Interviewer: A glutamate sits beside a tyrosine in a loop of our target, PTS lactose transporter subunit IIB from Eubacteriales, and faces the heavy chain of an antibody Fv.

The target sequence is: MKTIMTVCGTGLGSSFVVEMNIRGLLGKWGLSDQYQTIHGAVYEVNENDADYFVVAKDLEDIMRGFPNLVILNSIIDEEELEEKLYKALNGE

The starting Fv, numbered sequentially along each chain, is: VH: QITLKESGPTLVKPTQTLTLTCTFSGFSVSTIGMEASWIRQPPGKALEWLASISYRDYNINNPSLKSRLTVTKDTSKNQVVLTMTNMDPVDTATYYCARLHNSQPSDDDNEIWGQGTLVTVSS VL: DIQMTQSPSSLSTSVGDRVTITCRASQDVLTVVAWYQQKPGKAPKLLIYAGKFLASGVASRFSGSGSGTDFTFTISSLQPEDVATYFCQQSNDDPITFGQGTKLEIK

Backbone model:
């Protein structure tokens, strides 16, 4: 079981929305039993917390060096998320 | 199976410090991704978020109350504790603790609220 | 702080009717809006999260839509057990803020 973590810059923020969209994609791809998701804020995250990290572009510099980092230009762009996450899970 | 329960005094006098404890059952407060929140609701009024604390003990307080609030986590007792100083009659409310949504496997455990405890601030 | 303004503040309608409640945020909150049901003496119950997703165990007659600043909550066919206060919540920005609520009654 691998873990995908979404991260936002503010407390209880938008990382939950992105997490829910990722869970929808995992269901669509038949991967729900292979991956789990969590969310959090940038000030609490550690690179050992997950196997994949999904963040908005404004966190790119802070999150540099995290494993399997996926950068989204728009967290509400579901097509962008689908494309980038698919590539990451398949070894981009 | 997961429950949260608020405990503490139901009556405090103005200027006193309120301490409320939220006890988690069936879920660890140290689980990665865990966020616990305190929310209150004055009688007949809107809900007001007070503070949150993460699995790593990062705490965010509502700016309108920030100097009055302390939130801590006691992992050995599986508890989250709210301390609120200088209580005033306007702070009379039902106080809830909640585990905000997380990625646990059980869908019916996505967001859990305690039953709430009414705290009355009166001389 | 982001203000969440609900409309209407109260609503009285008949079983089987379609109910629509709106929520307007004072700033863009993307889709980070939840809808709650609260009955007297009870804790709030999450119905809709992230603007449109139905929480587990929630009846399919409930739905949500919107993005940005304008959000809509709908009950497709009102049932007697739906008498409650409904409110929206944004969590895009700290502090988390809630709408003032809409009291729903049956005629």
């Amino acid at each position: 079981m691998k873990t995908i973590m979404t991260v936002c810059g503010t407390g209880l923020g938008s990382s939950f929305v992105v997490e829910m969209n990722i869970r929808g994609l995992l269901g669509k791809w038949g991967l729900s039993d292979q991956y789990q998701t969590i969310h959090g804020a940038v000030y609490e995250v550690n690179e050992n917390d997950a196997d994949y990290f999904v963040v908005a572009k404004d966190l790119e510099d802070i999150m540099r060096g995290f494993p399997n980092l996926v950068i989204l230009n728009s967290i509400i762009d579901e097509e962008e998320l689908e494309e980038k996450l698919y590539k990451a899970l398949n070894g981009e | 199976q997961i429950t949260l329960k608020e405990s503490g005094p139901t009556l405090v006098k103005p200027t006193q410090t309120l301490t409320l404890t939220c006890t988690f059952s069936g879920f660890s407060v140290s689980t990665i991704g865990m966020e616990a929140s305190w929310i209150r609701q004055p009688p007949g009024k809107a809900l007001e978020w007070l503070a949150s604390i993460s699995y790593r003990d990062y705490n965010i307080n509502n700016p309108s109350l920030k100097s009055r609030l302390t939130v801590t986590k006691d992992t050995s007792k599986n508890q989250v504790v709210l301390t609120m100083t200088n209580m005033d009659p306007v702070d009379t409310a039902t106080y809830y603790c909640a585990r905000l949504h997380n990625s646990q496997p059980s869908d019916d455990d996505n967001e859990i609220w305690g039953q709430g405890t009414l705290v009355t601030v009166s001389s | 702080d982001i203000q969440m303004t609900q409309s209407p503040s109260s609503l009285s309608t008949s079983v089987g009717d379609r109910v629509t409640i709106t929520c307007r945020a004072s700033q863009d909150v993307l889709t980070v809006v939840a809808w709650y049901q609260q009955k007297p003496g009870k804790a709030p119950k999450l119905l809709i999260y992230a603007g449109k997703f139905l929480a587990s165990g929630v009846a399919s007659r409930f739905s949500g839509s919107g993005s940005g600043t304008d959000f809509t909550f709908t009950i497709s066919s009102l049932q007697p057990e739906d008498v409650a206060t409904y409110f929206c919540q944004q969590s895009n920005d700290d502090p988390i803020t809630f709408g003032q609520g809409t009291k729903l009654e049956i005629k």

How do they meet?

Designer: That glutamate is E44, and CDR-H2 contacts it along with target Y43 and D49. VL lies against the target helix carrying G13, S14, F16, V17 and M20, while CDR-H3 reaches F16 and the strand residue I38. All structures and binding outcomes here come from computation, not measurement.

Interviewer: What does VL N92W do in CDR-L3?

Designer: It is predicted to bind more tightly and becomes the parent, the design that further mutations build on. The asparagine's backbone hydrogen bond to target T10 gives way to tryptophan packing against G13, S14 and V17. Small residues there plausibly leave room for a broad ring. The pose also shifts, bringing VH P105 onto target I38, so the gain may not be wholly local.

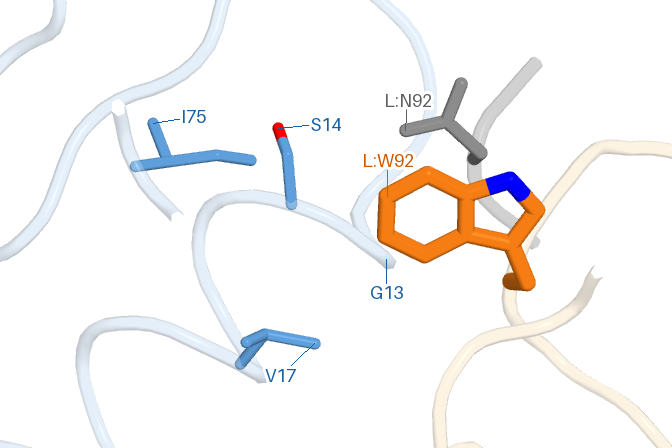
VL N92W is shown with the old side chain in gray, the new one in orange, and target G13, S14, V17 and I75 in blue. Each close-up shows one of several predicted models, with close polar atoms joined by dashes; the text counts only contacts that most of the models share.

Interviewer: And VH Y58G, in CDR-H2?

Designer: That ranks lower. The tyrosine rests against target Y43, whereas glycine only grazes E44. Losing the aromatic packing is a likely cause, though some CDR-H3 contacts go too.

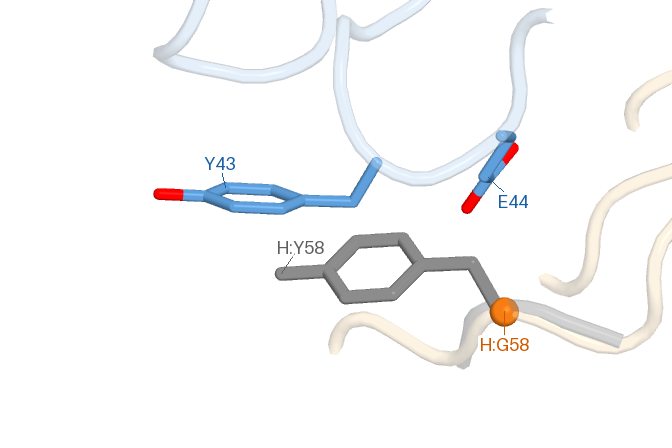
VH Y58G is shown with target Y43 and E44.

Interviewer: What about VL V29I, in CDR-L1?

Designer: Computed binding is essentially unchanged, so the parent stays. Neither side chain keeps a contact with the target. VH S106 loses its hydrogen bonds to target T37 and its packing against R23, at no evident cost.

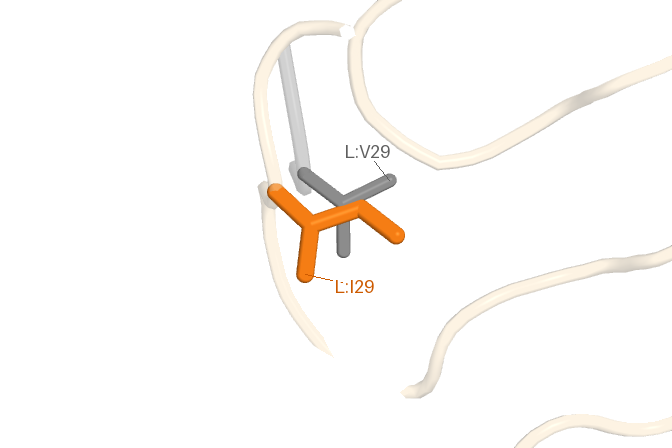
VL V29I is shown with no target residue near enough to draw.

Interviewer: How does VL W92Q compare?

Designer: It comes out behind in the prediction. Glutamine only brushes target T10, G11 and S14, where tryptophan covers G13, S14 and V17. Other VL residues gain contacts without making up the difference, which suggests the ring itself matters.

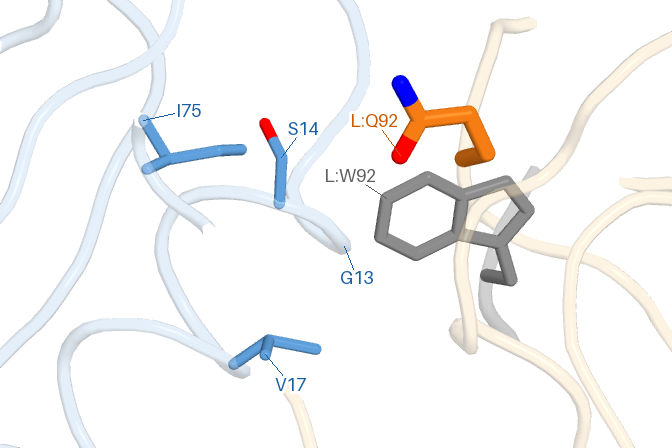
VL W92Q appears beside target G13, S14, V17 and I75.

Interviewer: What happens with VH R56Y, in CDR-H2?

Designer: Computed binding goes down sharply. The arginine forms a salt bridge with target D49, hydrogen bonds to the E44 backbone and lies against E44 and N46. Tyrosine lacks the positive charge that probably suits this acidic patch, but the variant has no reliable pose to inspect.

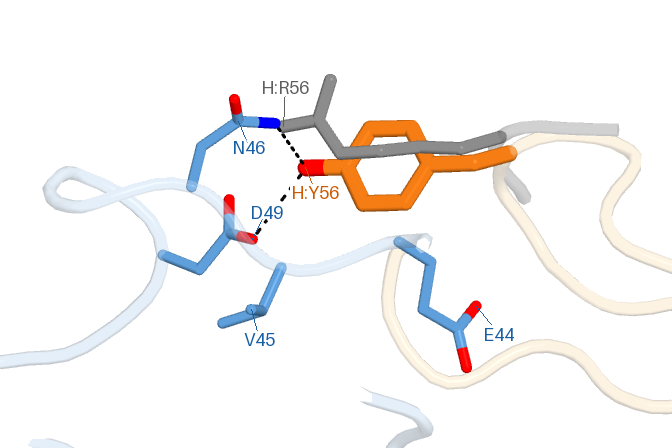
VH R56Y is shown with target E44, V45, N46 and D49.

Interviewer: And VH S106P, in CDR-H3?

Designer: It ranks about level with the parent and is not kept. Serine hydrogen bonds to target T37, while proline leans on E19, M20 and R23, and VH D107 gains a salt bridge to R23. One set of contacts seems to offset the other.

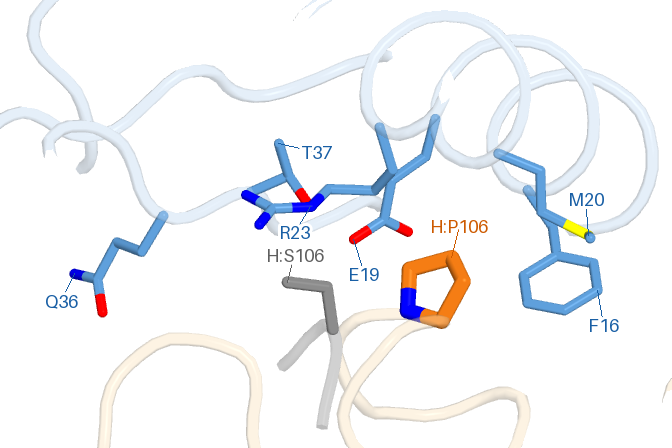
VH S106P appears with target residues including E19, M20, R23 and T37.

Interviewer: What does VH Y55K do in CDR-H2?

Designer: It is predicted to bind far more weakly. The tyrosine lies against target E44 and hydrogen bonds to its backbone and to D49. The lysine variant cannot be placed with confidence. Even beside two acidic residues, a positive charge apparently cannot replace the ring and hydroxyl.

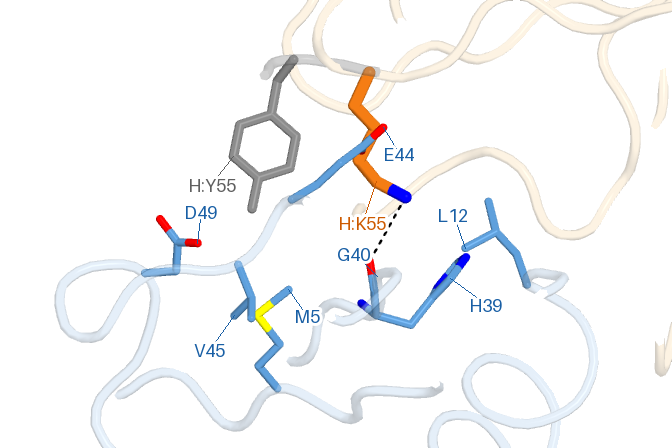
VH Y55K appears with target residues including H39, E44, V45 and D49.

Interviewer: How about VL D94I, in CDR-L3?

Designer: This variant ranks lower. Aspartate hardly reaches target G11, and isoleucine gains packing against L12. However, VH Y55 loses its contacts with target E44, so the new hydrophobic contact may come at the expense of more useful ones.

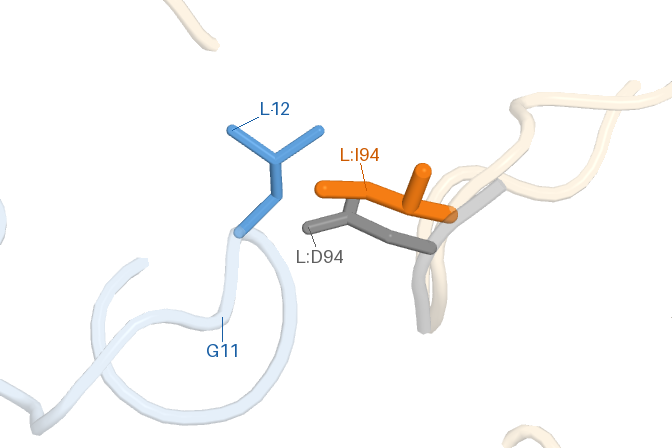
VL D94I is shown with target G11 and L12.

Interviewer: And VH I32D, in CDR-H1?

Designer: It comes out far behind in the prediction. Isoleucine sits against target D49, and with aspartate no dependable pose emerges. Repulsion between two neighbouring carboxylates is a reasonable explanation.

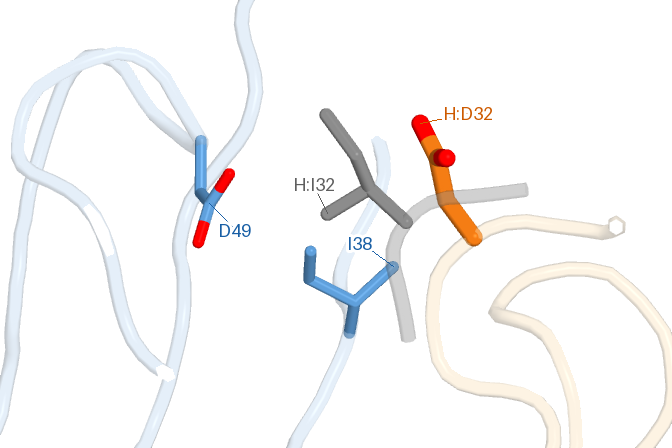
VH I32D appears beside target I38 and D49.

Interviewer: What about VH S54G, in CDR-H2?

Designer: Computed binding goes up, and this becomes the parent, with VL N92W retained. Serine hydrogen bonds to target E44, which glycine scarcely touches. Yet the backbones of VH Y55, R56 and D57 all gain hydrogen bonds to E44. Removing the side chain probably lets the loop cradle the carboxylate with its amides, outweighing losses such as the bond from VH Y55 to the E44 backbone.

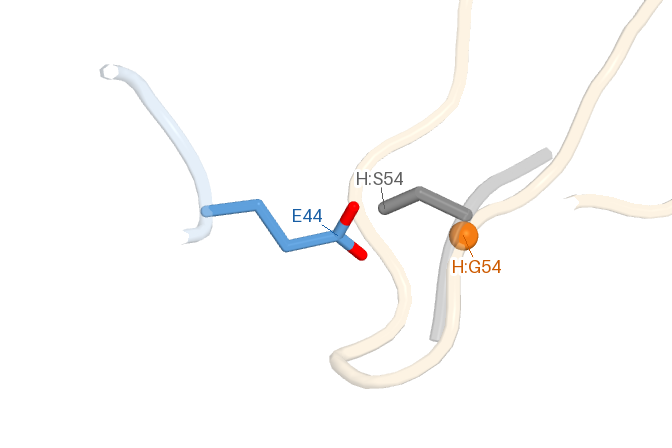
VH S54G is shown with target E44.

Interviewer: How does VH D57Y fare in the same loop?

Designer: It is predicted to bind more weakly. The backbone bond to target E44 remains, tyrosine adds a hydrogen bond to the Y43 backbone, and VH Y58 gains packing against target A41. These contacts don't explain the decline.

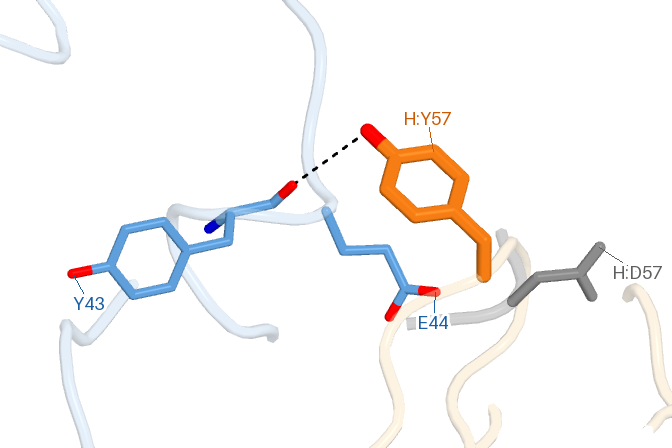
VH D57Y appears beside target Y43 and E44.

Interviewer: What does VH Y58G do on this parent?

Designer: It ranks far lower. Here the tyrosine lies against both target Y43 and E44, and its backbone hydrogen bonds to E44. With glycine, the binding pose is uncertain. Lost ring packing fits the result on both parents, and with VH G54 present another glycine may leave the loop too flexible.

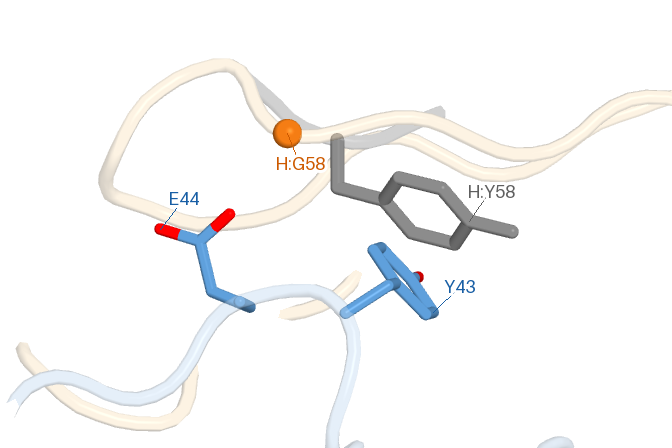
VH Y58G is drawn with target Y43 and E44.

Interviewer: And VH D107S, in CDR-H3?

Designer: It comes out ahead in the prediction and is carried forward as the parent. Aspartate rests against target R23, while serine has no lasting target contact. Nothing is gained elsewhere, so the contacts leave the improvement unexplained.

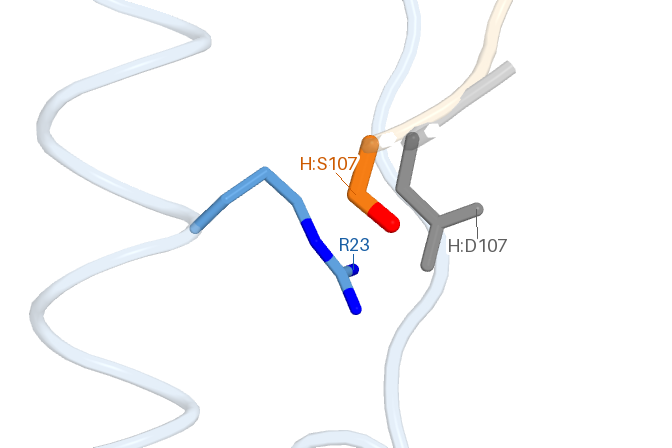
VH D107S is shown with target R23.

Interviewer: What about VH N102L, also in CDR-H3?

Designer: Computed binding goes down. Both residues lie against target F16 and make a backbone hydrogen bond to H39, so the contacts offer no reason. An aromatic neighbour does not necessarily call for a more hydrophobic side chain.

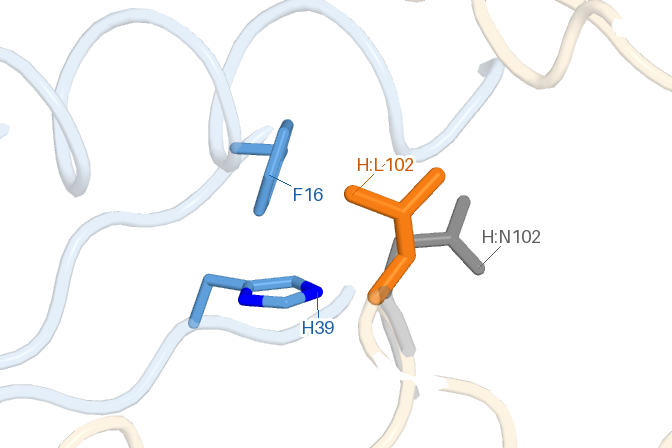
VH N102L appears beside target F16 and H39.

Interviewer: How does VH E35Y do in CDR-H1?

Designer: It ranks about the same, and the parent stays. Glutamate only skims target L12. Tyrosine fits against L12, G40 and E44 and hydrogen bonds to E44 and the A41 backbone, while VH Y55 loses its packing against target D49. The richer contacts bring no clear predicted benefit.

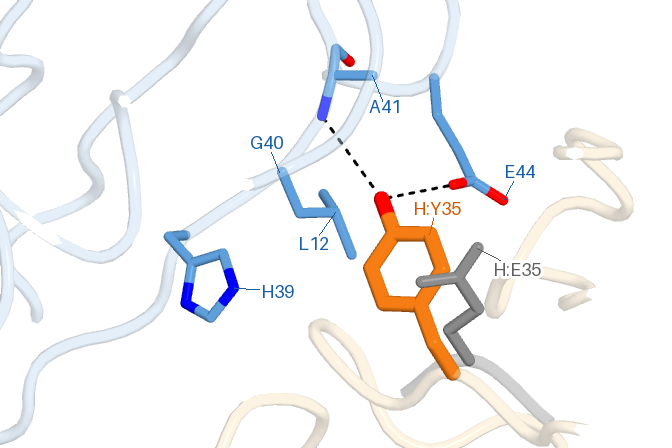
VH E35Y is shown with target L12, H39, G40, A41 and E44.

Interviewer: And VH P105Y, in CDR-H3?

Designer: That variant is predicted to bind much more weakly. Proline sits against target I38, whereas tyrosine makes only glancing contact with Q36 and I38. The compact, rigid proline may both fit the strand and shape the loop.

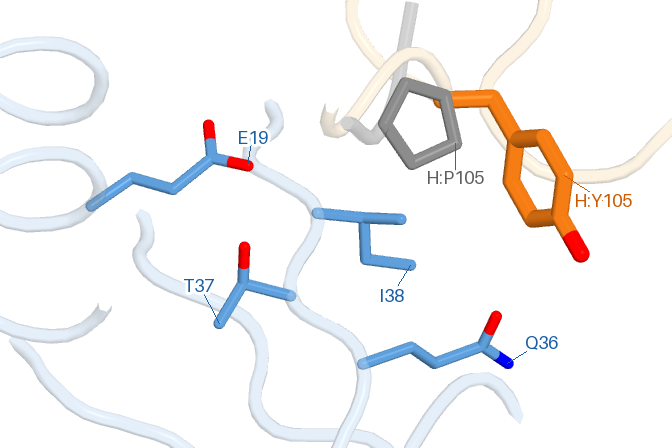
VH P105Y appears with target E19, Q36, T37 and I38.

Interviewer: What does VH S103G do in that loop?

Designer: It ranks lower. Serine lightly touches target H39, and glycine is just as marginal against F16 and M20. Such faint contacts explain little, though added flexibility could be the cost.

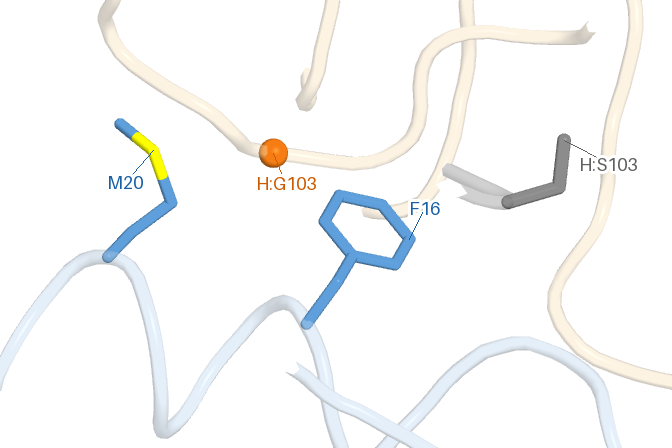
VH S103G is shown with target F16 and M20, with the old binder laid onto the new pose.

Interviewer: Which design ranks highest overall?

Designer: The one with VH S54G/D107S and VL N92W. It ranks far higher than the start, and its predicted interface is moderately confident.

Its sequence is: VH: QITLKESGPTLVKPTQTLTLTCTFSGFSVSTIGMEASWIRQPPGKALEWLASIGYRDYNINNPSLKSRLTVTKDTSKNQVVLTMTNMDPVDTATYYCARLHNSQPSSDDNEIWGQGTLVTVSS VL: DIQMTQSPSSLSTSVGDRVTITCRASQDVLTVVAWYQQKPGKAPKLLIYAGKFLASGVASRFSGSGSGTDFTFTISSLQPEDVATYFCQQSWDDPITFGQGTKLEIK

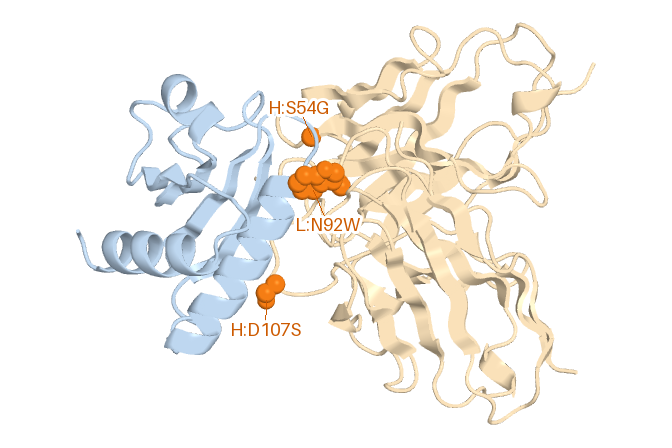
The whole complex shows the target in pale blue and the binder in pale orange, with VH S54G/D107S and VL N92W as orange spheres.

Interviewer: What does this target want from a binder?

Designer: The predictions favor a CDR-H2 that holds target E44 with backbone hydrogen bonds, helped by glycine at VH 54. Around it they favor tyrosine at VH 55 and arginine at VH 56 for target E44 and D49, and an aromatic ring at VH 58 for Y43. On the helix side they favor a broad ring at VL 92 over target G13 and S14, with VL V32 against F16 and VL Y49 and F53 against M20. In CDR-H3 they prefer VH N102, S103 and P105 to the replacements tried, and serine to aspartate at VH 107.

They disfavor a negative charge at VH 32 beside target D49, stripping the CDR-H2 rings or arginine, and a bulky ring at VH 105. Adding contacts alone, as at VH 35, VH 57 or VL 94, is not enough to raise computed binding.